Mutating a nanobody against a Tepidibacter FeoA family protein

The target, a FeoA family protein from Tepidibacter or possibly one domain of it: MQTTLKDLDIEKKCIVIGLLNDGISRRRMLDLGIVPGALIEGIRKSPLGEPKLYKIKGALIALRKEETVNILVKIVEK

The starting nanobody, numbered sequentially like the target: QVQLQESGGGLVQPGGSLRLSCAASGTIVKTNGMGWYRQAPGKERELVASINPRGRTAYAESVEGRFTISRDNVKNTLYLQMNSLKPEDTAMYYCRDLMESSWGQGTQVTVSS

Structure prediction before any mutation:
Amino acid sequence: MQTTLKDLDIEKKCIVIGLLNDGISRRRMLDLGIVPGALIEGIRKSPLGEPKLYKIKGALIALRKEETVNILVKIVEK
Amino acid sequence: QVQLQESGGGLVQPGGSLRLSCAASGTIVKTNGMGWYRQAPGKERELVASINPRGRTAYAESVEGRFTISRDNVKNTLYLQMNSLKPEDTAMYYCRDLMESSWGQGTQVTVSS
Repeated sequence: MQTTLKDLDIEKKCIVIGLLNDGISRRRMLDLGIVPGALIEGIRKSPLGEPKLYKIKGALIALRKEETVNILVKIVEK
Repeated sequence: QVQLQESGGGLVQPGGSLRLSCAASGTIVKTNGMGWYRQAPGKERELVASINPRGRTAYAESVEGRFTISRDNVKNTLYLQMNSLKPEDTAMYYCRDLMESSWGQGTQVTVSS
């Protein structure tokens, strides 16, 4: 199931298939290990729902929806 | 509040073409990432085409080369040009401001011989 990382629920996993990020944001995502094939898990969200905490290559990374709408993913089904 | 209204769906024979439109109010189409999703009967919604504010596009593998997402900033309208349609493209199609969680009514596309 293809969508954006913004739509990944907590405790669910996805695999990155592409990035729509441009410029500095794109470089930052790539430096964080957010590349095609990467596994991302939704860990939790703040009380206001944003930012959300993700697990990426063993690190916990907080991302806002302005960033995650540009990260194309395939949701991992059980 | 963002409101999106899809149109342009219909019944078409395999190999045919349709152009879907998505009229927006309450936001400017060029400001946010926009996408087209589809949902076939009994299946989950899937993103098939997306476009970022600077015009970078991405497509699901199943539609790449056949579908083209675009926008008209003057009309504040998002489009999906669908060519070489196949029966498996039959679905309800939704446009979406990717920053939003809500869904519109959608427009039905049916590809049948």

Every structure and outcome here comes from computation, and no affinity has been measured.

Would Gly33 to Thr in the binder's CDR1 be considered an affinity-maturing change? Yes, it is predicted to mature affinity. Glycine makes no steady contact, whereas threonine hydrogen-bonds to the target's Asn70. That bond plausibly outweighs the packing lost between binder Leu98 and target Thr4. This variant becomes the baseline, the design on which further trials build.

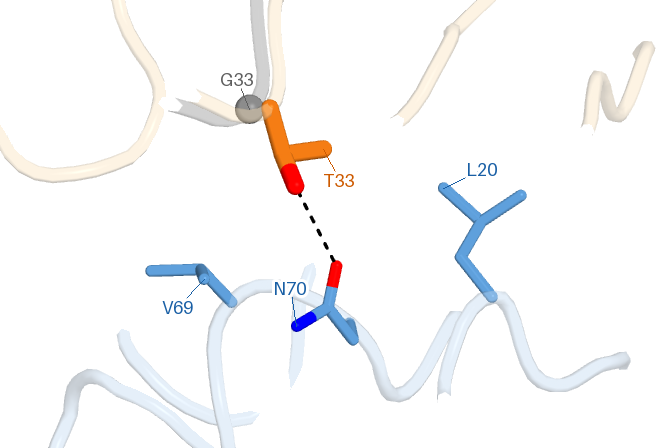
Gly33 to Thr near target Leu20, Val69 and Asn70, with the old side chain gray, the new one orange and target residues blue. In every panel, a dashed line is a polar contact in that particular model; the text follows the consensus of the predictions, so the two can differ.

Is the variant with Ala58 to Tyr in CDR2, plus Leu98 to Ile and Met99 to Asn in CDR3, a weaker or stronger partner for the target? Much weaker, the prediction suggests. Tyr58 and Ile98 both add contacts, but Asn99, despite a backbone hydrogen bond to target Lys65, gives up methionine's packing against Lys65 and Glu66. Losing that nonpolar cover may matter, though no mutation is tested alone.

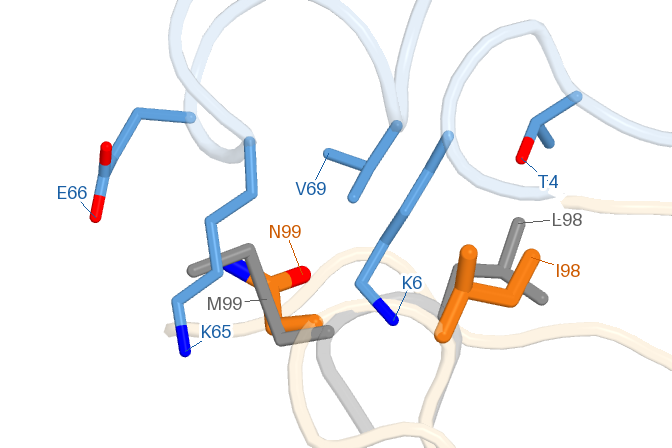
Met99 to Asn and Leu98 to Ile, with target Thr4, Lys6, Lys65, Glu66 and Val69.

Does combining Ser50 to Asn and Asn52 to Asp in CDR2 with Ser101 to Arg in CDR3 sacrifice binding strength? Yes, predicted strength falls steeply. No reliable binding arrangement emerges. Asn52 in the baseline hydrogen-bonds to target Asp22 and the Leu20 backbone, so an aspartate there could face repulsion, as could Arg101 near target Lys6.

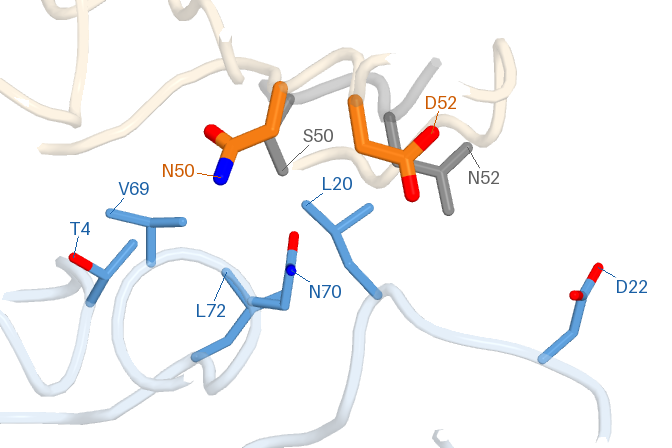
Asn52 to Asp and Ser50 to Asn, with target Leu20, Asp22, Asn70 and Leu72.

With Asn52 to Arg in CDR2 and Arg96 to Thr in CDR3, is binding stronger or weaker? Far weaker, as modelled. The variant cannot be placed on the target with confidence. Threonine cannot reproduce Arg96's salt bridge to target Asp7, and arginine may be too long for the space at binder position 52.

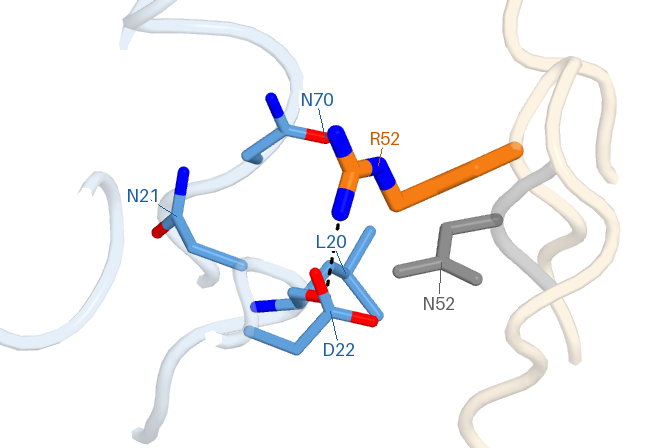
Asn52 to Arg, with target Leu20, Asn21, Asp22 and Asn70.

Would Thr57 to Gly in CDR2 with Arg96 to Leu count as affinity maturation? No, computed affinity erodes badly. Binder position 57 only grazes target Leu20 either way, while Leu96 loses the salt bridge to target Asp7 and finds no steady contact. The missing charge pair is the likelier cause, although glycine could also loosen the loop.

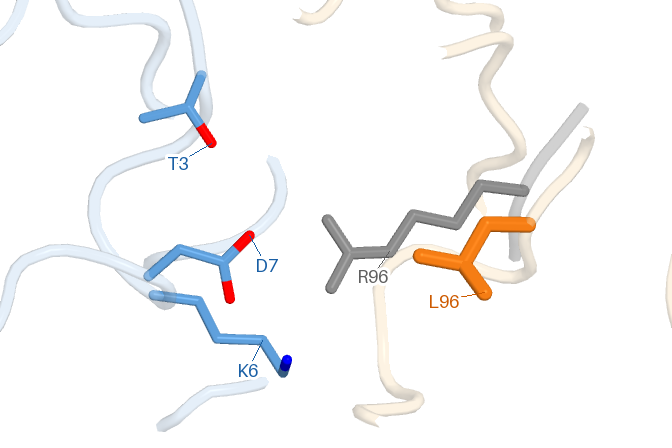
Arg96 to Leu, with target Thr3, Lys6 and Asp7.

Do Asn52 to Ser and Arg56 to Asn, both in CDR2, make a weaker or stronger partner? Stronger, by prediction. Asn56 takes over the hydrogen bonds that Asn52 made to the target's Leu20 backbone and Asp22. The salt bridge to Asp22 passes from binder Arg56 to Arg54, and position 56 no longer puts a positive charge beside target Arg26. The pair seems to keep the useful bonds while easing repulsion, and both mutations join the baseline.

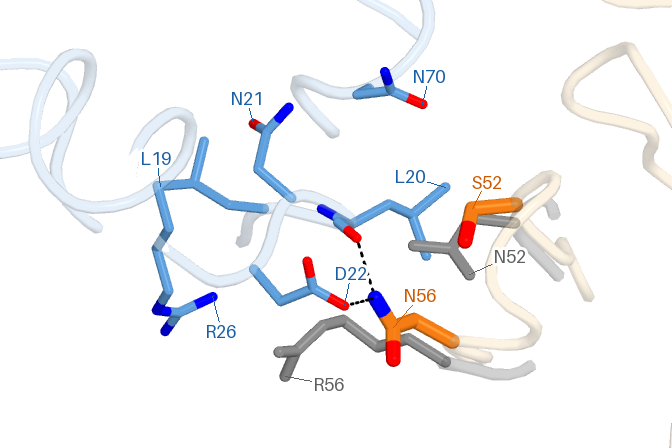
Arg56 to Asn and Asn52 to Ser, with target Leu20, Asp22 and Arg26.

Does Asn56 to Arg, together with Leu98 to Ile and Ser101 to Asp, sacrifice binding strength? Yes, modelled strength drops. Arg56 forms a salt bridge with target Asp22, but forfeits the bond to the Leu20 backbone and again sits near Arg26, probably a poor exchange. Ile98 adds packing against target Thr4, while Asp101 loses serine's hydrogen bond to target Lys6.

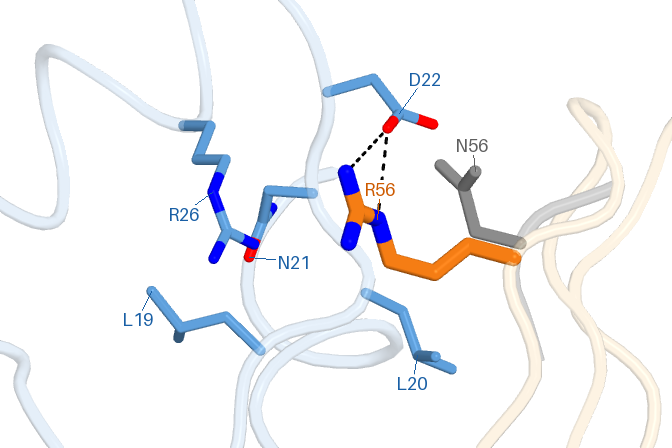
Asn56 to Arg, with target Leu20, Asp22 and Arg26.

Which word fits binding after Ala58 to Trp in CDR2, stronger or weaker? Weaker, in the prediction. Alanine scarcely reaches the target, whereas tryptophan packs against Ile17 and Leu72 and hydrogen-bonds to the Ile17 backbone. However, the binder's framework contacts rearrange: Tyr37 loses its hold on target Thr3, and Leu47 loses its backbone-to-backbone bond with target Gln2. The large ring may be shifting the framework out of its better fit.

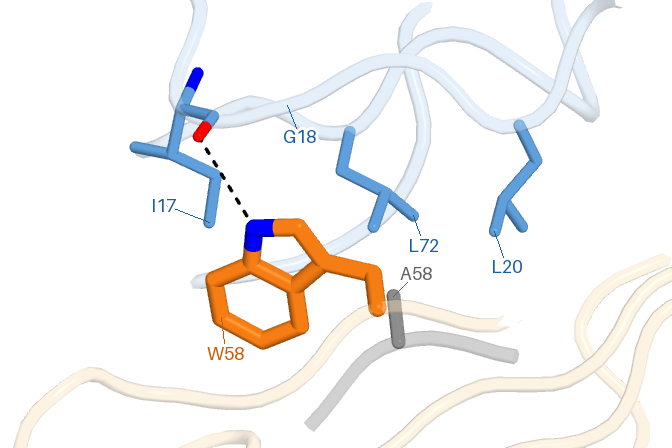
Ala58 to Trp, with target Ile17, Gly18, Leu20 and Leu72.

Would Tyr59 to Thr in CDR2, with Leu98 to Ile and Met99 to Leu, be an affinity-maturing combination? Yes, predicted affinity improves. Ile98 packs against target Thr4 as well as Val69, and Leu99 keeps methionine's contacts with Lys65, Glu66 and Val69. Binder Glu100 gains a salt bridge to Lys65, while Thr59 makes no steady contact. A snugger CDR3 is a plausible reason, but credit cannot be divided. All three enter the baseline.

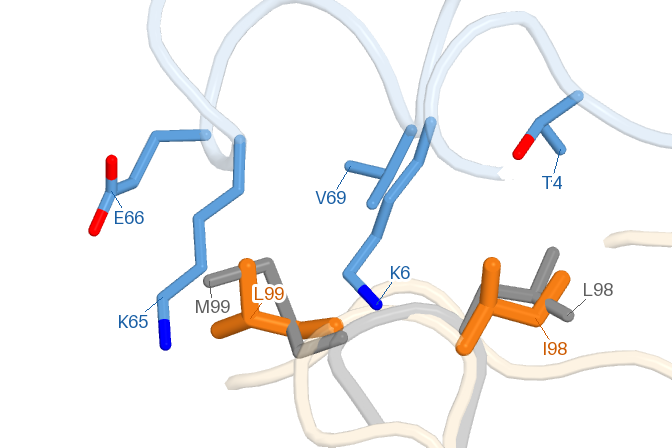
Met99 to Leu and Leu98 to Ile, with target Thr4, Lys65, Glu66 and Val69.

Is the variant with Asn56 to Arg and Leu99 to Asp a weaker or stronger partner? Much weaker, it appears from the model. Arg56 loses both of asparagine's hydrogen bonds and lies near target Arg26, this time without a salt bridge. Asp99 makes a backbone bond to target Lys65 but packs only against Val69. A short, charged side chain probably suits this patch poorly.

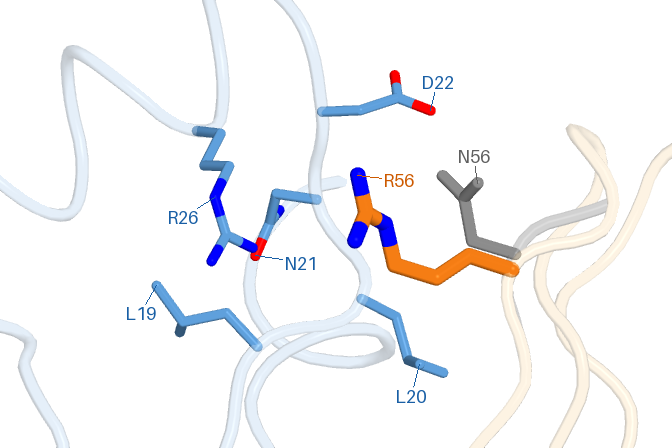
Asn56 to Arg, with target Leu20, Asp22 and Arg26.

Does Ser101 to Asp alone, in CDR3, sacrifice binding strength? No, predicted strength is about preserved. Serine's hydrogen bond to target Lys6 gives way to a glancing contact, and no salt bridge forms despite the opposite charges. That bond therefore seems dispensable. The baseline keeps serine.

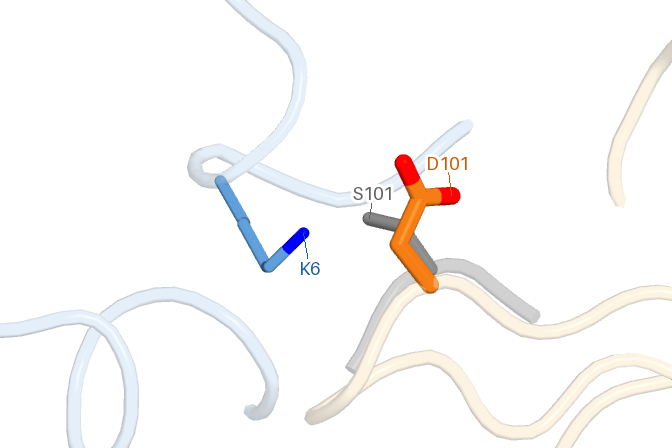
Ser101 to Asp, with target Lys6.

Stronger or weaker: how does binding fare with Ala58 to Tyr, Leu99 to Pro and Ser101 to Asp? Weaker, as computed. Tyr58 hydrogen-bonds to target Gln2 and packs against Ile17, Leu20 and Leu72, but binder Leu47 loses its packing on Gln2. Pro99 stops packing against target Lys65 and Glu66, and binder Glu100 loses its salt bridge. Since Asp101 alone changes little, suspicion falls on the other two.

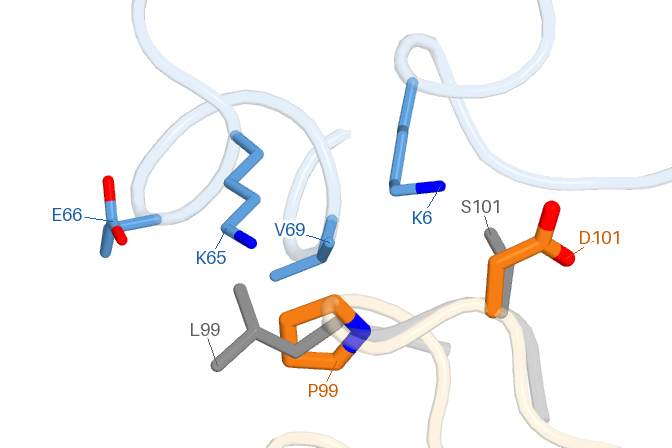
Leu99 to Pro and Ser101 to Asp, with target Lys6, Lys65, Glu66 and Val69.

Would Ser52 to Phe with Ser101 to Gly mature affinity? No, expected affinity erodes sharply. The modelling settles on no trustworthy complex. Ser52 in the baseline fits against target Leu20, where a phenyl ring may lack room. Glycine also removes the hydrogen bond to target Lys6 and could make CDR3 more flexible.

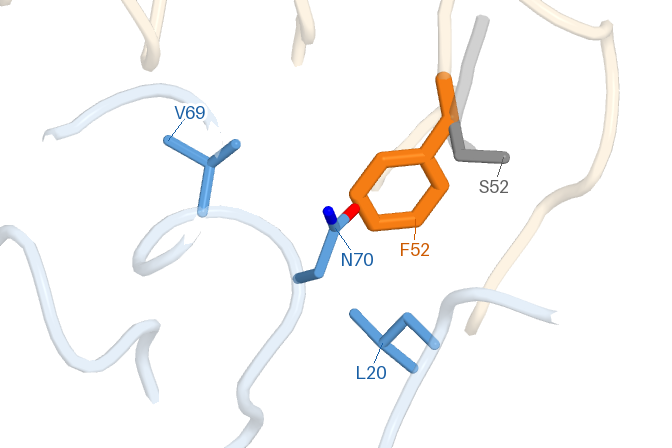
Ser52 to Phe, with target Leu20, Val69 and Asn70.

Do Asn56 to Glu, Thr57 to Val and Ser101 to Asn give a weaker or stronger partner? Far weaker, the calculation indicates. Glu56 loses asparagine's hydrogen bonds and brings a negative charge against target Asp22, the most apparent problem. Val57 stays marginal to the interface, like threonine, and Asn101 only brushes target Lys6.

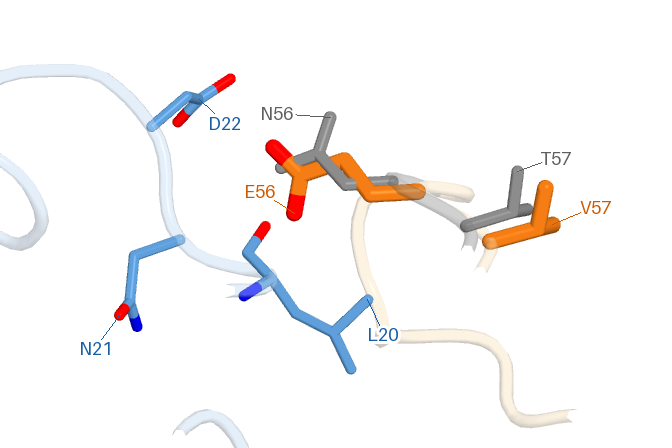
Asn56 to Glu and Thr57 to Val, with target Leu20, Asn21 and Asp22.

Does Arg96 to Tyr in CDR3 sacrifice binding strength? Yes, a great deal of predicted strength is lost. Arginine forms a salt bridge with target Asp7 despite the nearby positive Lys6, while tyrosine hardly meets either. As a lone mutation, this gives the clearest evidence that the charge pair is worth its accompanying repulsion.

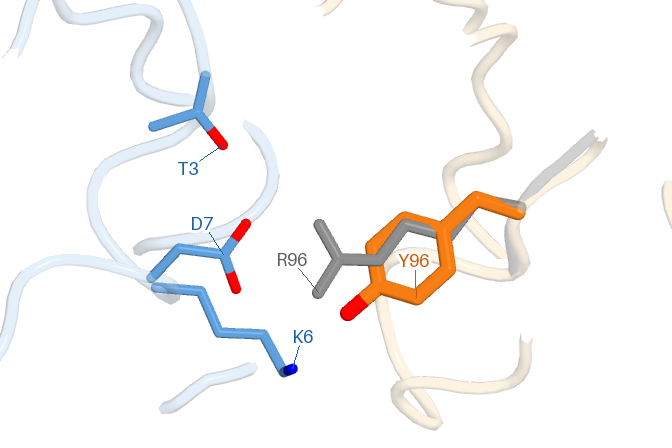
Arg96 to Tyr, with target Thr3, Lys6 and Asp7.

Is stronger or weaker the word for binding after Ser50 to Arg and Ser52 to Arg in CDR2? Weaker, by a wide predicted margin. No dependable pose is found. The serines lie by target Leu20, with Ser50 also near Leu72, and two long, charged side chains would probably crowd this nonpolar surface.

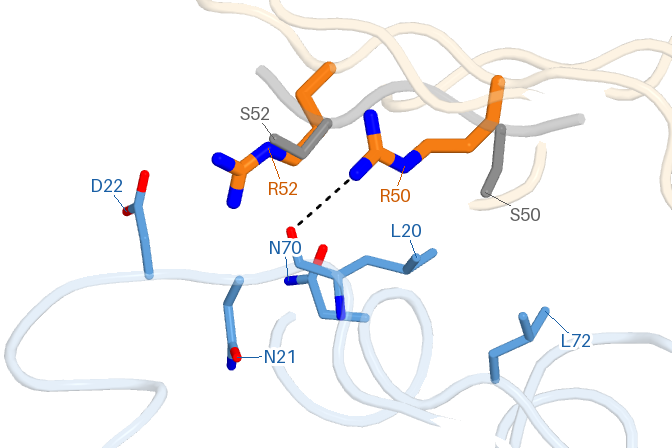
Ser52 to Arg and Ser50 to Arg, with target Leu20, Asp22, Asn70 and Leu72.

Would Leu99 to Trp, Glu100 to Pro and Ser101 to Ala, all in CDR3, be considered affinity-maturing? No, modelled affinity erodes severely. The binding arrangement is too uncertain for contacts to explain the result. The new side chains cannot keep the salt bridge to target Lys65 or the hydrogen bond to Lys6, and tryptophan's bulk or proline's rigidity may distort the loop.

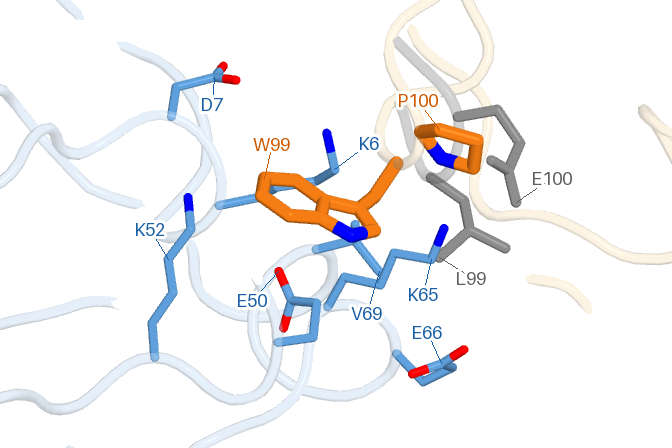
Leu99 to Trp and Glu100 to Pro, laid onto the baseline's pose, with target Lys6, Lys65, Glu66 and Val69.

Is the Asn56 to Tyr variant, in CDR2, a weaker or stronger partner? Weaker, according to the prediction. Tyrosine hydrogen-bonds to target Asp22 and packs against it, but loses the bond to the Leu20 backbone. Arginine and glutamate miss that bond too, suggesting that asparagine's short amide is valuable for reaching both partners.

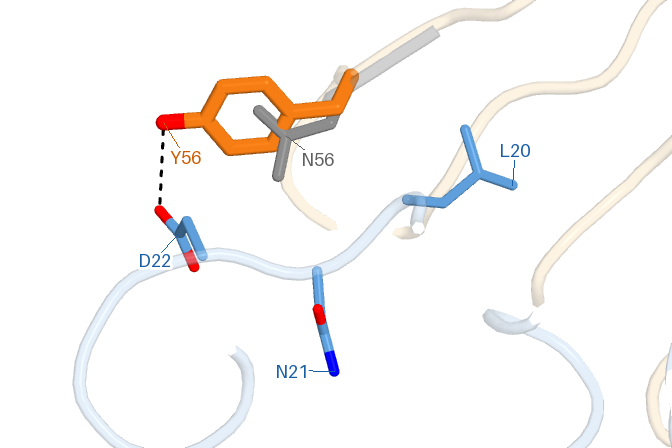
Asn56 to Tyr, with target Leu20, Asn21 and Asp22.

The best design overall carries Gly33 to Thr, Asn52 to Ser, Arg56 to Asn, Tyr59 to Thr, Leu98 to Ile and Met99 to Leu. It is predicted to bind far better than the start, with a confidently modelled interface.

Its sequence is: QVQLQESGGGLVQPGGSLRLSCAASGTIVKTNTMGWYRQAPGKERELVASISPRGNTATAESVEGRFTISRDNVKNTLYLQMNSLKPEDTAMYYCRDILESSWGQGTQVTVSS

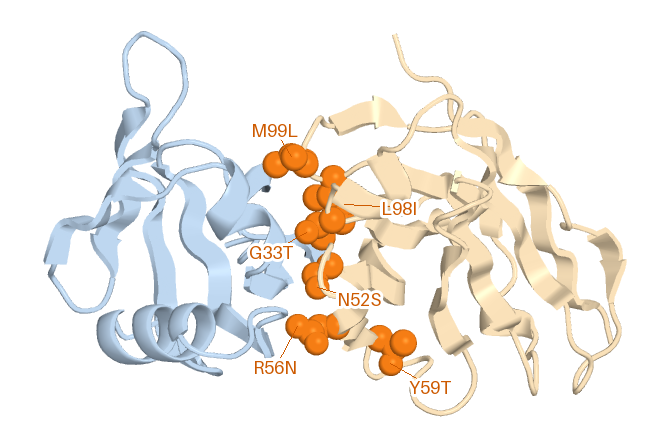
The whole final complex, with the target pale blue, the binder pale orange and side chains that differ from the start as orange spheres.

What does this target want from a binder? The predictions favor Arg96 paired with target Asp7, Thr33 bonded to target Asn70, and Asn56 bridging the target's Leu20 backbone and Asp22, supported by a small Ser52 and by Arg54's salt bridge. In CDR3 they favor medium-sized nonpolar side chains, Ile98 and Leu99, over the target's Thr4, Lys65, Glu66 and Val69, with Glu100 pairing with Lys65. Framework Tyr37 and Leu47 hold the target's Gln2 and Thr3, while binder position 101 tolerates serine or aspartate.

The predictions disfavor replacing Arg96, putting a charge or a ring at binder position 56, and placing an aromatic at 58, even though it adds contacts. Bulky or charged side chains at 50 and 52, and short polar residues, proline or tryptophan at 99, also look unfavorable, though they appear only alongside other mutations.